The target was the cell division protein ZapA from Nitrososphaerota, with the sequence: MVTQSITVNGRNYTIILSEQTTMLVTRLRRLYNASYGDVESFDEISGAISSTINELRKHSINPEPREDDLDGVIQALLKLFEKKDANKS

The starting binder was a nanobody of 116 residues: QVQLQESGGGLVQAGGSLRLSCVASGRAVSDLMNVWFRQAPGKERKFVAAIFASLILYAESVKGRFTISRDNAKNTVHLQMNSLKPEDTAVYYCHSVNLVPNTHYWGKGTQVTVSS

Co-folded model of the target and the binder:
Amino acid sequence: MVTQSITVNGRNYTIILSEQTTMLVTRLRRLYNASYGDVESFDEISGAISSTINELRKHSINPEPREDDLDGVIQALLKLFEKKDANKS
Amino acid sequence: QVQLQESGGGLVQAGGSLRLSCVASGRAVSDLMNVWFRQAPGKERKFVAAIFASLILYAESVKGRFTISRDNAKNTVHLQMNSLKPEDTAVYYCHSVNLVPNTHYWGKGTQVTVSS
């Protein structure tokens, strides 16, 4: 199990670098960039964002983030997967 | 549990500016996804801007003219509206989302009227 440590507001969290985590972060990035047209579209997209974050916090981040750390943990996750090096061959 | 109160609306000439404020109680705005919607007469509410985790998104029609921000000390979200056009005329609603658990809160709205 490959992991990465992050620090948010002086607290340490362990990110599980699994295929599931990669899928969830990719989905989260796509949902955040989705077009928010009307309230019905926003409700669907925000619900999907909430569900994706919930899966991340339960399955990919240890311990589960405190409520006031969630914003920073999500930012760190997005940045972590942005920095992955694609030239490994 | 979260109450939202908008202010700063009014009548302004085209090309002018207004600054909307949304004061929250019950929860810190830094813990919420904060959104502005607007509703023109006879139309549905439309997305304007959102701020979450310091990520900011704007509707195409307002990019470069509107700026969303937070003032955590005053527990307030702002929408700075510049270069206003008559088509910006609407009731502007503050909207906040607690993502876990998923809970949505709405303000009562503030009227913005842009005259030509």

The site was largely helical. Target Val39 and Phe42 formed a hydrophobic patch against the nanobody's framework and the bases of CDR1 and CDR3, while target Tyr32, Tyr36 and Asp71 met CDR2. CDR3 extended over target Ile49, Ser50 and Arg57, and binder Arg27 formed a salt bridge with target Glu67. Numbering runs sequentially along each chain and follows no antibody scheme.

All structures were modeled, so every binding effect drawn from them is a prediction, not a measurement. A script made each mutant from the best design so far, termed the parent.

The first mutant, L55R in CDR2 with H104F in CDR3, was about level with the parent by the score. Binder Arg55 preserved the leucine's packing against target Tyr32 and added hydrogen bonds to that residue's backbone and to Asn33. Binder Phe104 lay against target Asp43, which the histidine had only grazed, but binder Ala53 lost its packing against target Asp71. Neither edit was kept.

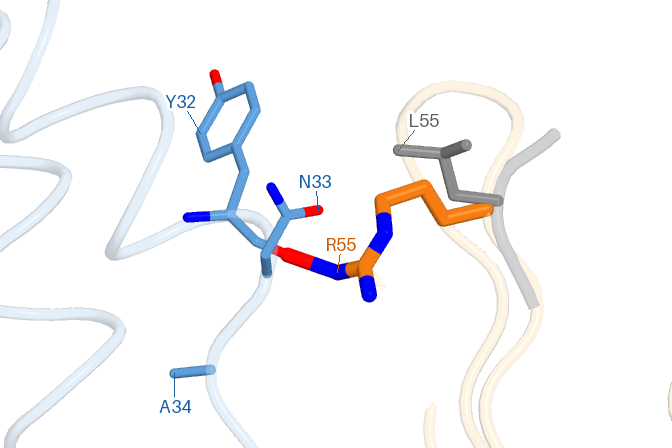
L55R beside target Tyr32, Asn33 and Ala34, with the old binder laid onto the new pose, the old side chain gray, the new one orange and target residues blue. Here and below, any dashes link polar atoms that lie close in one sampled model; the discussion ignores those that don't recur across predictions.

The combination of M33I, A53N and N98Y, one edit in each CDR, was strongly disfavored by the calculation. No reliable pose emerged. In the parent, binder Met33 had rested on target Phe42 and binder Ala53 on target Asp71, while Asn98 had no stable partner. Branching at 33 or added bulk at 53 may have spoiled a close fit.

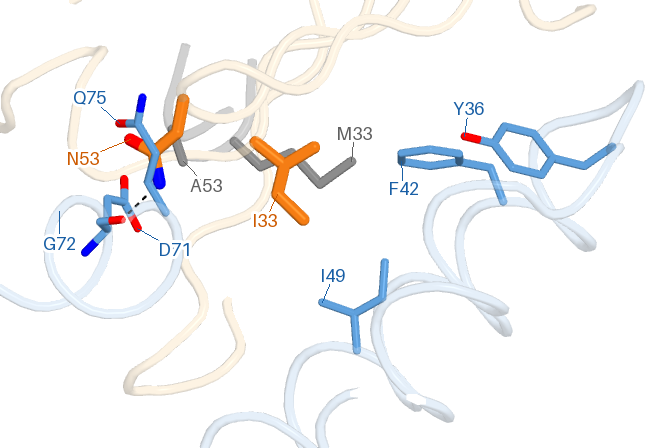
A53N and M33I with target Tyr36, Phe42, Ile49, Asp71 and Gln75.

Pairing M33I with the CDR3 edit N102E was predicted to destabilize the complex greatly. Again the binder could not be placed with confidence. The shared edit cast suspicion on isoleucine, although replacing binder Asn102, which had touched target Ser50, also brought a negative charge toward a surface bearing Asp43.

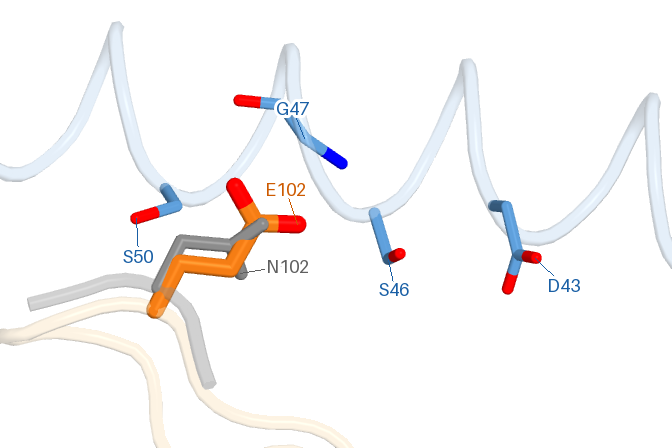
N102E with target Asp43, Ser46, Gly47 and Ser50.

With L57N in CDR2 and N98Y in CDR3, the mutant was far superior by the score and became the parent. Binder Leu57 had leaned on target Tyr36, whereas the asparagine lay against target Asn33 and hydrogen-bonded to the backbone of Tyr32 and Ala34. An amide, being both donor and acceptor, suits such exposed backbone. Binder Tyr98 reached target Glu67 with packing and a hydrogen bond, and the binder backbone at 50 and 51 gained bonds to target Tyr32. Either edit could have supplied the gain.

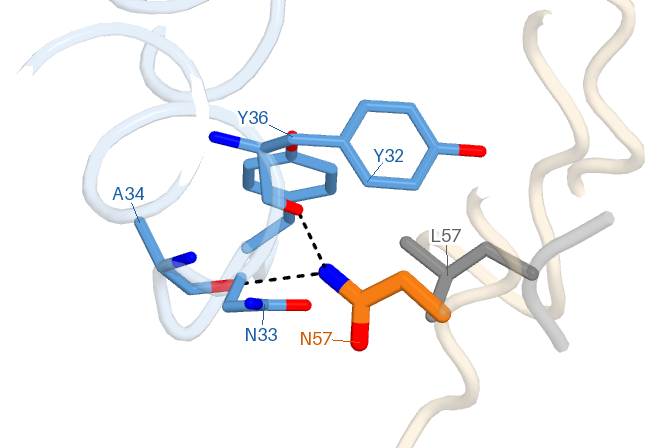
L57N with target Tyr32, Asn33, Ala34 and Tyr36.

The calculation had no clear preference between this parent and a mutant bearing D31S in CDR1 with Y98F and V100R in CDR3. Binder Ser31 and Phe98 both touched target Glu67, though the tyrosine's hydrogen bond was gone. Binder Val100 had nestled among target Ile53, Asn54, Arg57 and Leu70; arginine retained only Arg57, a like charge, at no evident net cost.

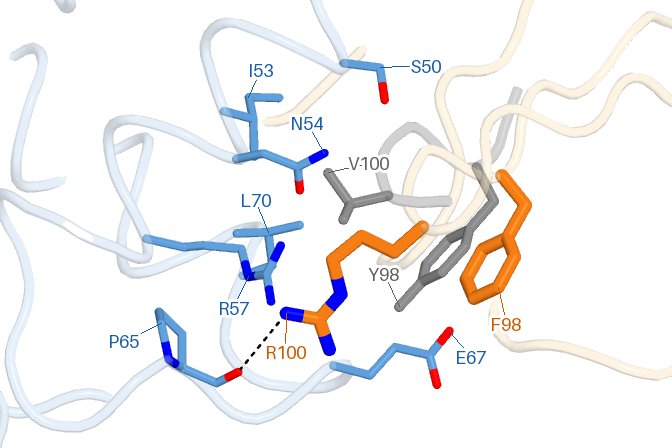
V100R and Y98F with target Ile53, Asn54, Arg57, Glu67 and Leu70.

F52H in CDR2 together with V97R in CDR3 proved far inferior by the score, yielding no dependable pose. Binder Phe52 had sat among target Tyr32, Ile53 and Ile74, and binder Val97 against target Phe42. Both edits put polar groups into hydrophobic surroundings, where shedding water was probably costly.

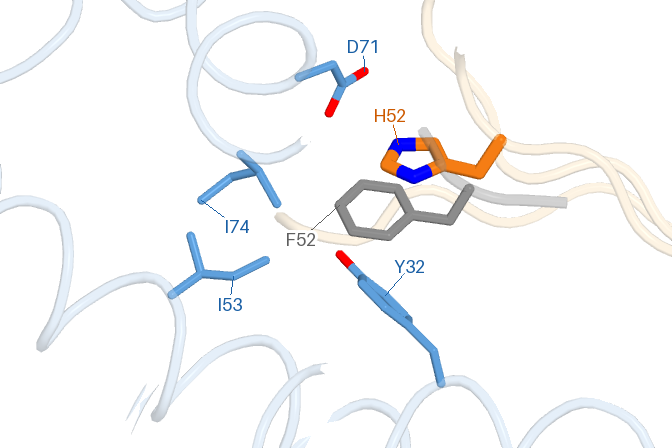
F52H with target Tyr32, Ile53, Asp71 and Ile74.

Predicted stability was essentially unchanged by the CDR2 edits A50V and I56F combined with Y98H. Binder Val50 met target Tyr36, Phe56 found no lasting partner, and His98 only brushed target Glu67. The binder backbone at 50 to 52 lost its hydrogen bonds to target Tyr32, a loss that the new packing may have offset.

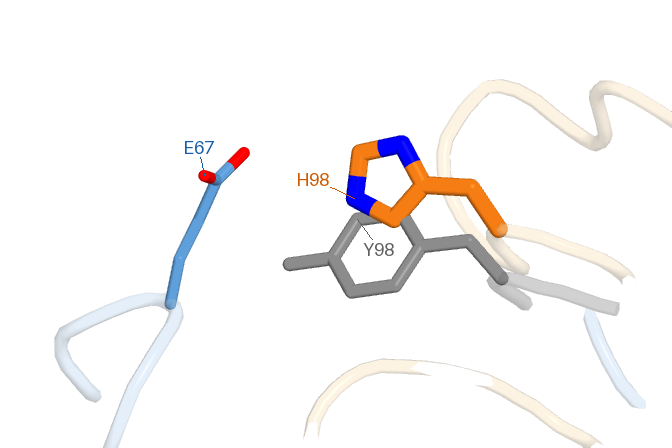
Y98H with target Glu67.

A mutant spanning the three CDRs, with D31E, S54D and H104K, was comparable to the parent by the score. Binder Lys104 turned a marginal contact into a salt bridge with target Asp43, binder Glu31 settled against target Asp68, and binder Asp54 stayed peripheral. Surface salt bridges often barely repay their desolvation, which may have applied here.

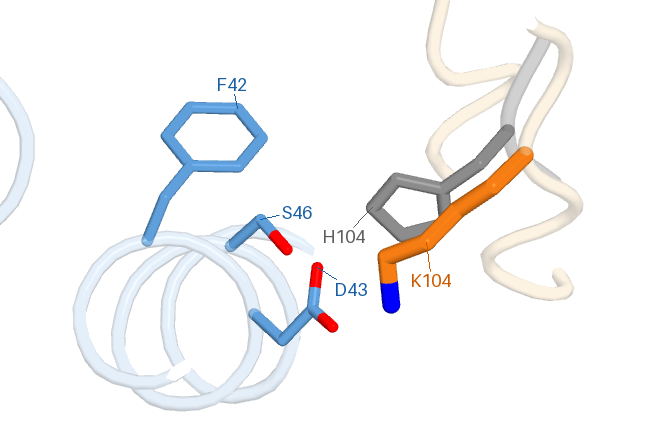
H104K with target Phe42, Asp43 and Ser46.

The calculation disfavored L55I with V100H. Binder Ile55 still touched target Tyr32 and Leu78 but lacked the leucine's backbone hydrogen bond to Tyr32, and binder Ala50 lost its own. Binder His100 hydrogen-bonded to target Arg57 while giving up the valine's contacts with Ile53, Asn54 and Leu70. The new polar contact apparently did not make up for these losses.

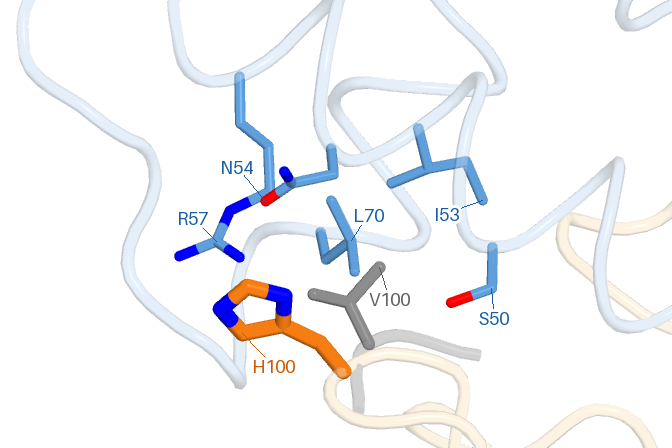
V100H with target Ile53, Asn54, Arg57 and Leu70.

A28S in CDR1, with V100T and P101T in CDR3, was predicted to stabilize the complex, and all three edits were carried forward. Binder Thr100 exchanged the valine's packing for a hydrogen bond to target Arg57 and a backbone bond to target Asn54. Binder Thr101 skimmed target Ser50, and binder Ser28 made no persistent contact. Removing the proline may have let the loop settle, since binder Asn102 gained a bond to target Ser46.

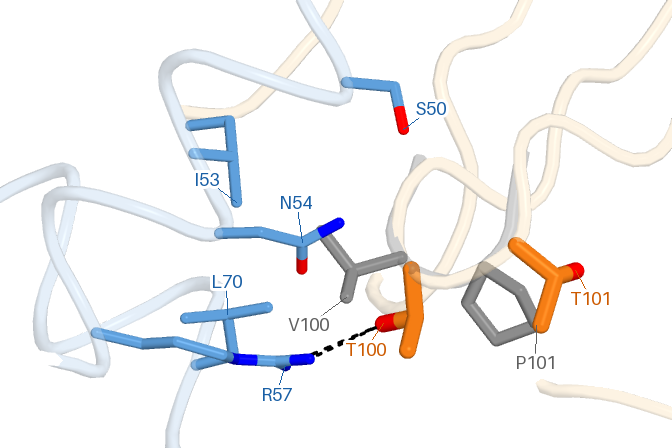
V100T and P101T with target Ser50, Asn54 and Arg57.

Against the new parent, D31S with the CDR3 edit L99M was neither favored nor disfavored. The longer binder Met99 kept the leucine's hold on target Ile49 and Ser50 and also reached Ile53, while binder Ser31 drew closer to target Glu67. Lost hydrogen bonds, from binder Ala53 to target Asp71 and binder Thr100 to target Arg57, may have balanced these gains.

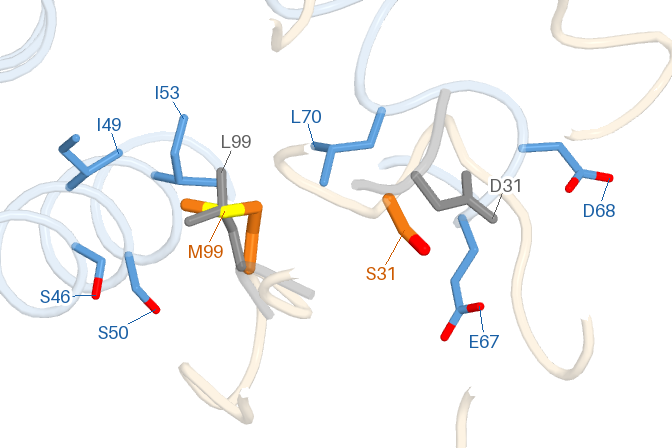
L99M and D31S with target Ile49, Ser50, Ile53, Glu67 and Asp68.

S54E and Y98S left predicted stability about where it had been. Binder Glu54 gained packing against target Gln75, whereas the short Ser98 surrendered the tyrosine's packing and hydrogen bond with target Glu67. Unless the glutamate compensated, that tyrosine mattered less than its contacts suggested.

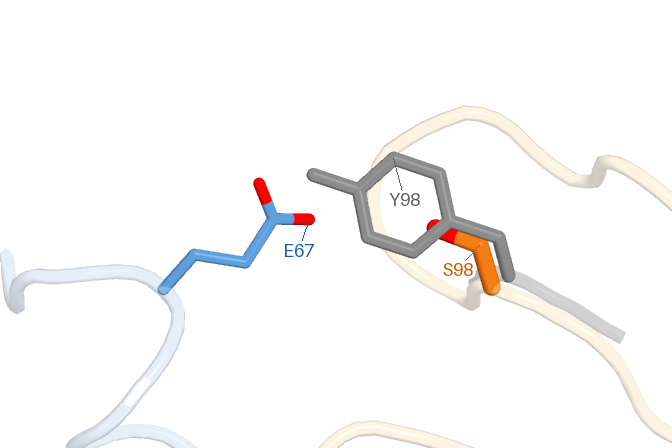
Y98S with target Glu67.

Combining D31E with the CDR2 edits A53Q and L55I gave a mutant far inferior by the score. Binder Ala53 had touched target Ile74 and bonded through its backbone to Asp71; glutamine lost both contacts and lay against Gln75. Binder Ile55 kept its packing with target Tyr32 but lost the backbone bond, along with target Leu28 and Leu78. Binder Glu31 remained marginal, so a poorly seated CDR2 seemed the likelier cause.

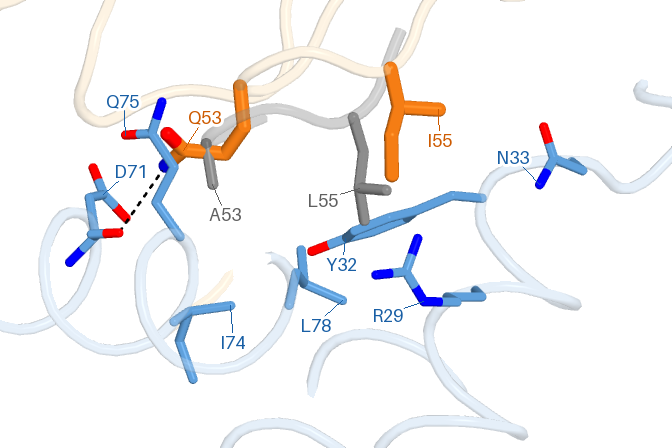
L55I and A53Q with target Tyr32, Asp71, Ile74, Gln75 and Leu78.

S54L, N57H and T100G were together predicted to destabilize the complex. Binder Leu54 gained packing with target Gln75, but His57 shifted to target Tyr36 and forfeited the asparagine's bonds to the target backbone. Binder Gly100 retained the backbone bond to target Asn54 and lost the one to Arg57. The result was consistent with a role for binder Asn57 without isolating it.

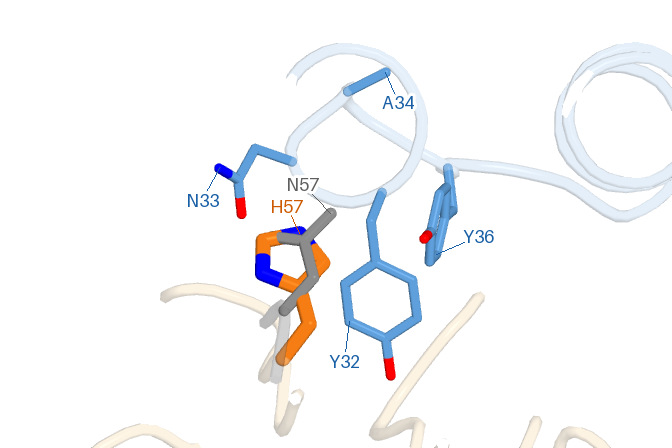
N57H with target Tyr32, Asn33, Ala34 and Tyr36.

The calculation strongly disfavored I51V and A53S in CDR2 combined with T101P. Binder Val51 preserved its backbone bond to target Tyr32, but Ser53 left target Asp71 and Ile74 for the backbone of Gln75. With proline restored, binder Thr100 and Asn102 lost their bonds to target Asn54 and Ser46, respectively. Either loop could have been responsible.

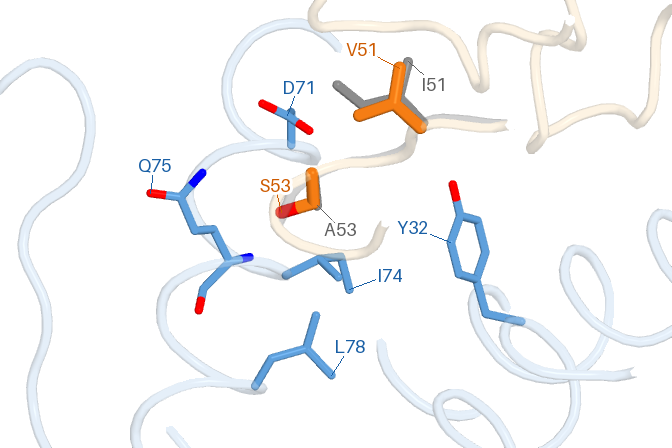
A53S and I51V with target Tyr32, Asp71, Ile74 and Gln75.

The mutant carrying M33Y, T100Y and H104T was inferior by the score. Binder Tyr33 kept the methionine's packing and added a hydrogen bond to target Tyr36, while binder Tyr100 spread over target Arg57, Glu67 and Leu70. However, binder His104 had by now engaged target Phe42, Asp43 and Ser46, and threonine held none of them, a loss that may have outweighed the added aromatic contacts.

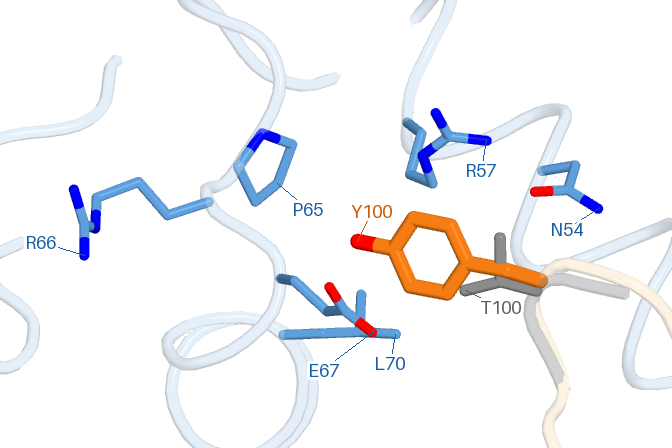
T100Y with target Asn54, Arg57, Glu67 and Leu70.

A less stable complex was predicted for A50L, S54P and Y98F. Two marginal binder positions gained packing, Leu50 against target Tyr32, Tyr36 and Phe42, and Pro54 against target Gln75 and Leu78. Yet the binder backbone at 51 and 52 released target Tyr32, and target Glu67 lost both the hydrogen bond from binder residue 98 and the salt bridge from binder Arg27. Bulk or rigidity may have displaced these polar contacts.

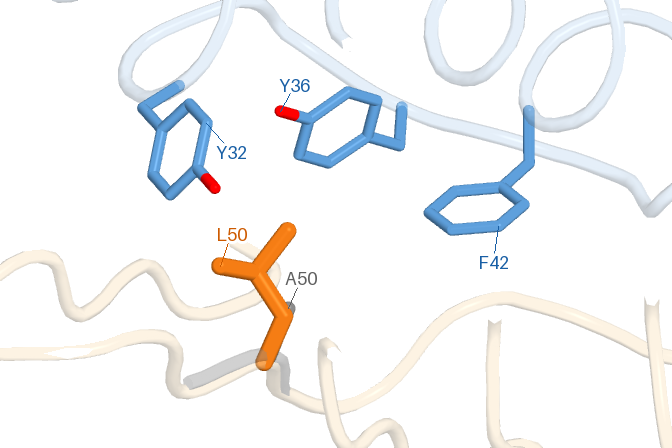
A50L with target Tyr32, Tyr36 and Phe42.

Three CDR3 edits, Y98N, T100V and T101P, were jointly disfavored by the calculation. Binder Asn98 no longer held target Glu67, and Val100 replaced the threonine's hydrogen bonds with packing against target Ile53 and Asn54. As in the earlier mutant that restored Pro101, binder Asn102 lost its bond to target Ser46, again suggesting an effect on loop shape.

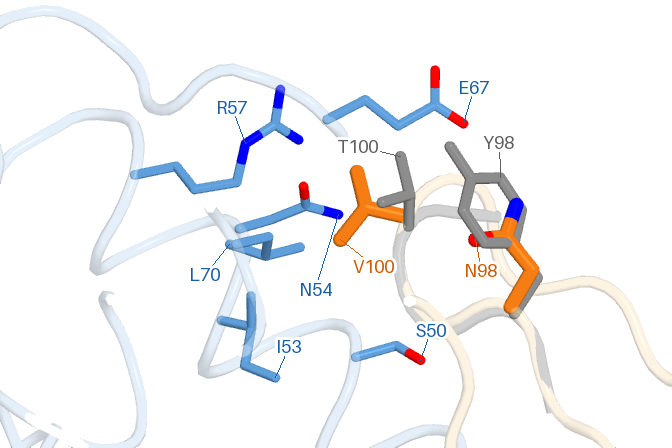
T100V and Y98N with target Ile53, Asn54, Arg57 and Glu67.

S28P, S54G and T100V produced a mutant superior by the score, and the edits were retained. Binder Pro28, like the serine, had no stable partner, and Gly54 only grazed target Gln75. With Thr101 beside it, binder Val100 kept the backbone bond to target Asn54 and rested against Arg57. The contacts did not explain the gain, though proline and glycine may have altered the conformations preferred by their loops.

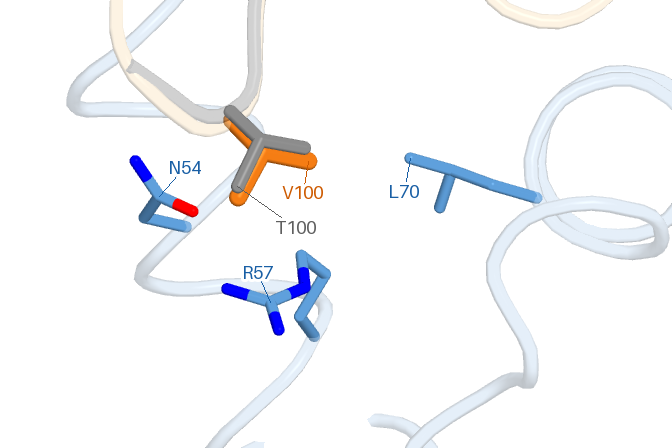
T100V with target Asn54, Arg57 and Leu70.

This mutant was the best design overall and was far superior to the start by the score, with a confidently modeled interface. It differed from the start by A28P, S54G, L57N, N98Y and P101T, giving the sequence: QVQLQESGGGLVQAGGSLRLSCVASGRPVSDLMNVWFRQAPGKERKFVAAIFAGLINYAESVKGRFTISRDNAKNTVHLQMNSLKPEDTAVYYCHSVYLVTNTHYWGKGTQVTVSS

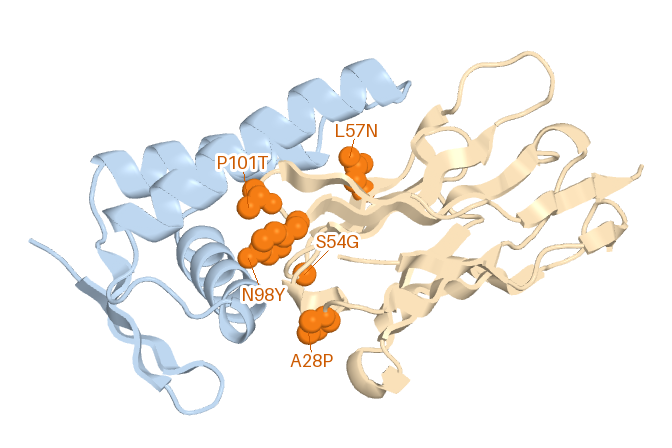
The whole final complex, with the target pale blue, the binder pale orange and the side chains that differ from the start as orange spheres.

Taken together, the predictions favored a binder that covered the target's hydrophobic patches and surrounded them with hydrogen bonds involving backbone. Because edits always came in groups, the preferences at single positions remained inferences. Binder Phe37, Arg45 and Trp106 covered target Val39, while binder Met33, Val35, His95 and Val97 gathered around target Phe42. In CDR2, the favored arrangement had aromatic Phe52 and aliphatic Leu55 against target Tyr32, a small Ala53 beside target Asp71 and Ile74, and the amide of Asn57 on the target backbone. In CDR3, it had leucine or methionine at 99, compact valine or threonine at 100, and threonine in preference to proline at 101. Tyrosine at 98 reached target Glu67, but several replacements were tolerated.

The predictions argued against enlarging binder Ala53, placing isoleucine at 33 or 55, or introducing polar side chains at 52 and 97, since every mutant with such an edit was disfavored. Extra bulk or a new salt bridge at the rim brought no evident benefit. What the predictions favored was a set of side chains that left CDR2 seated against target Tyr32 and Asp71, and CDR3 aligned along target Ser46, Ser50 and Asn54.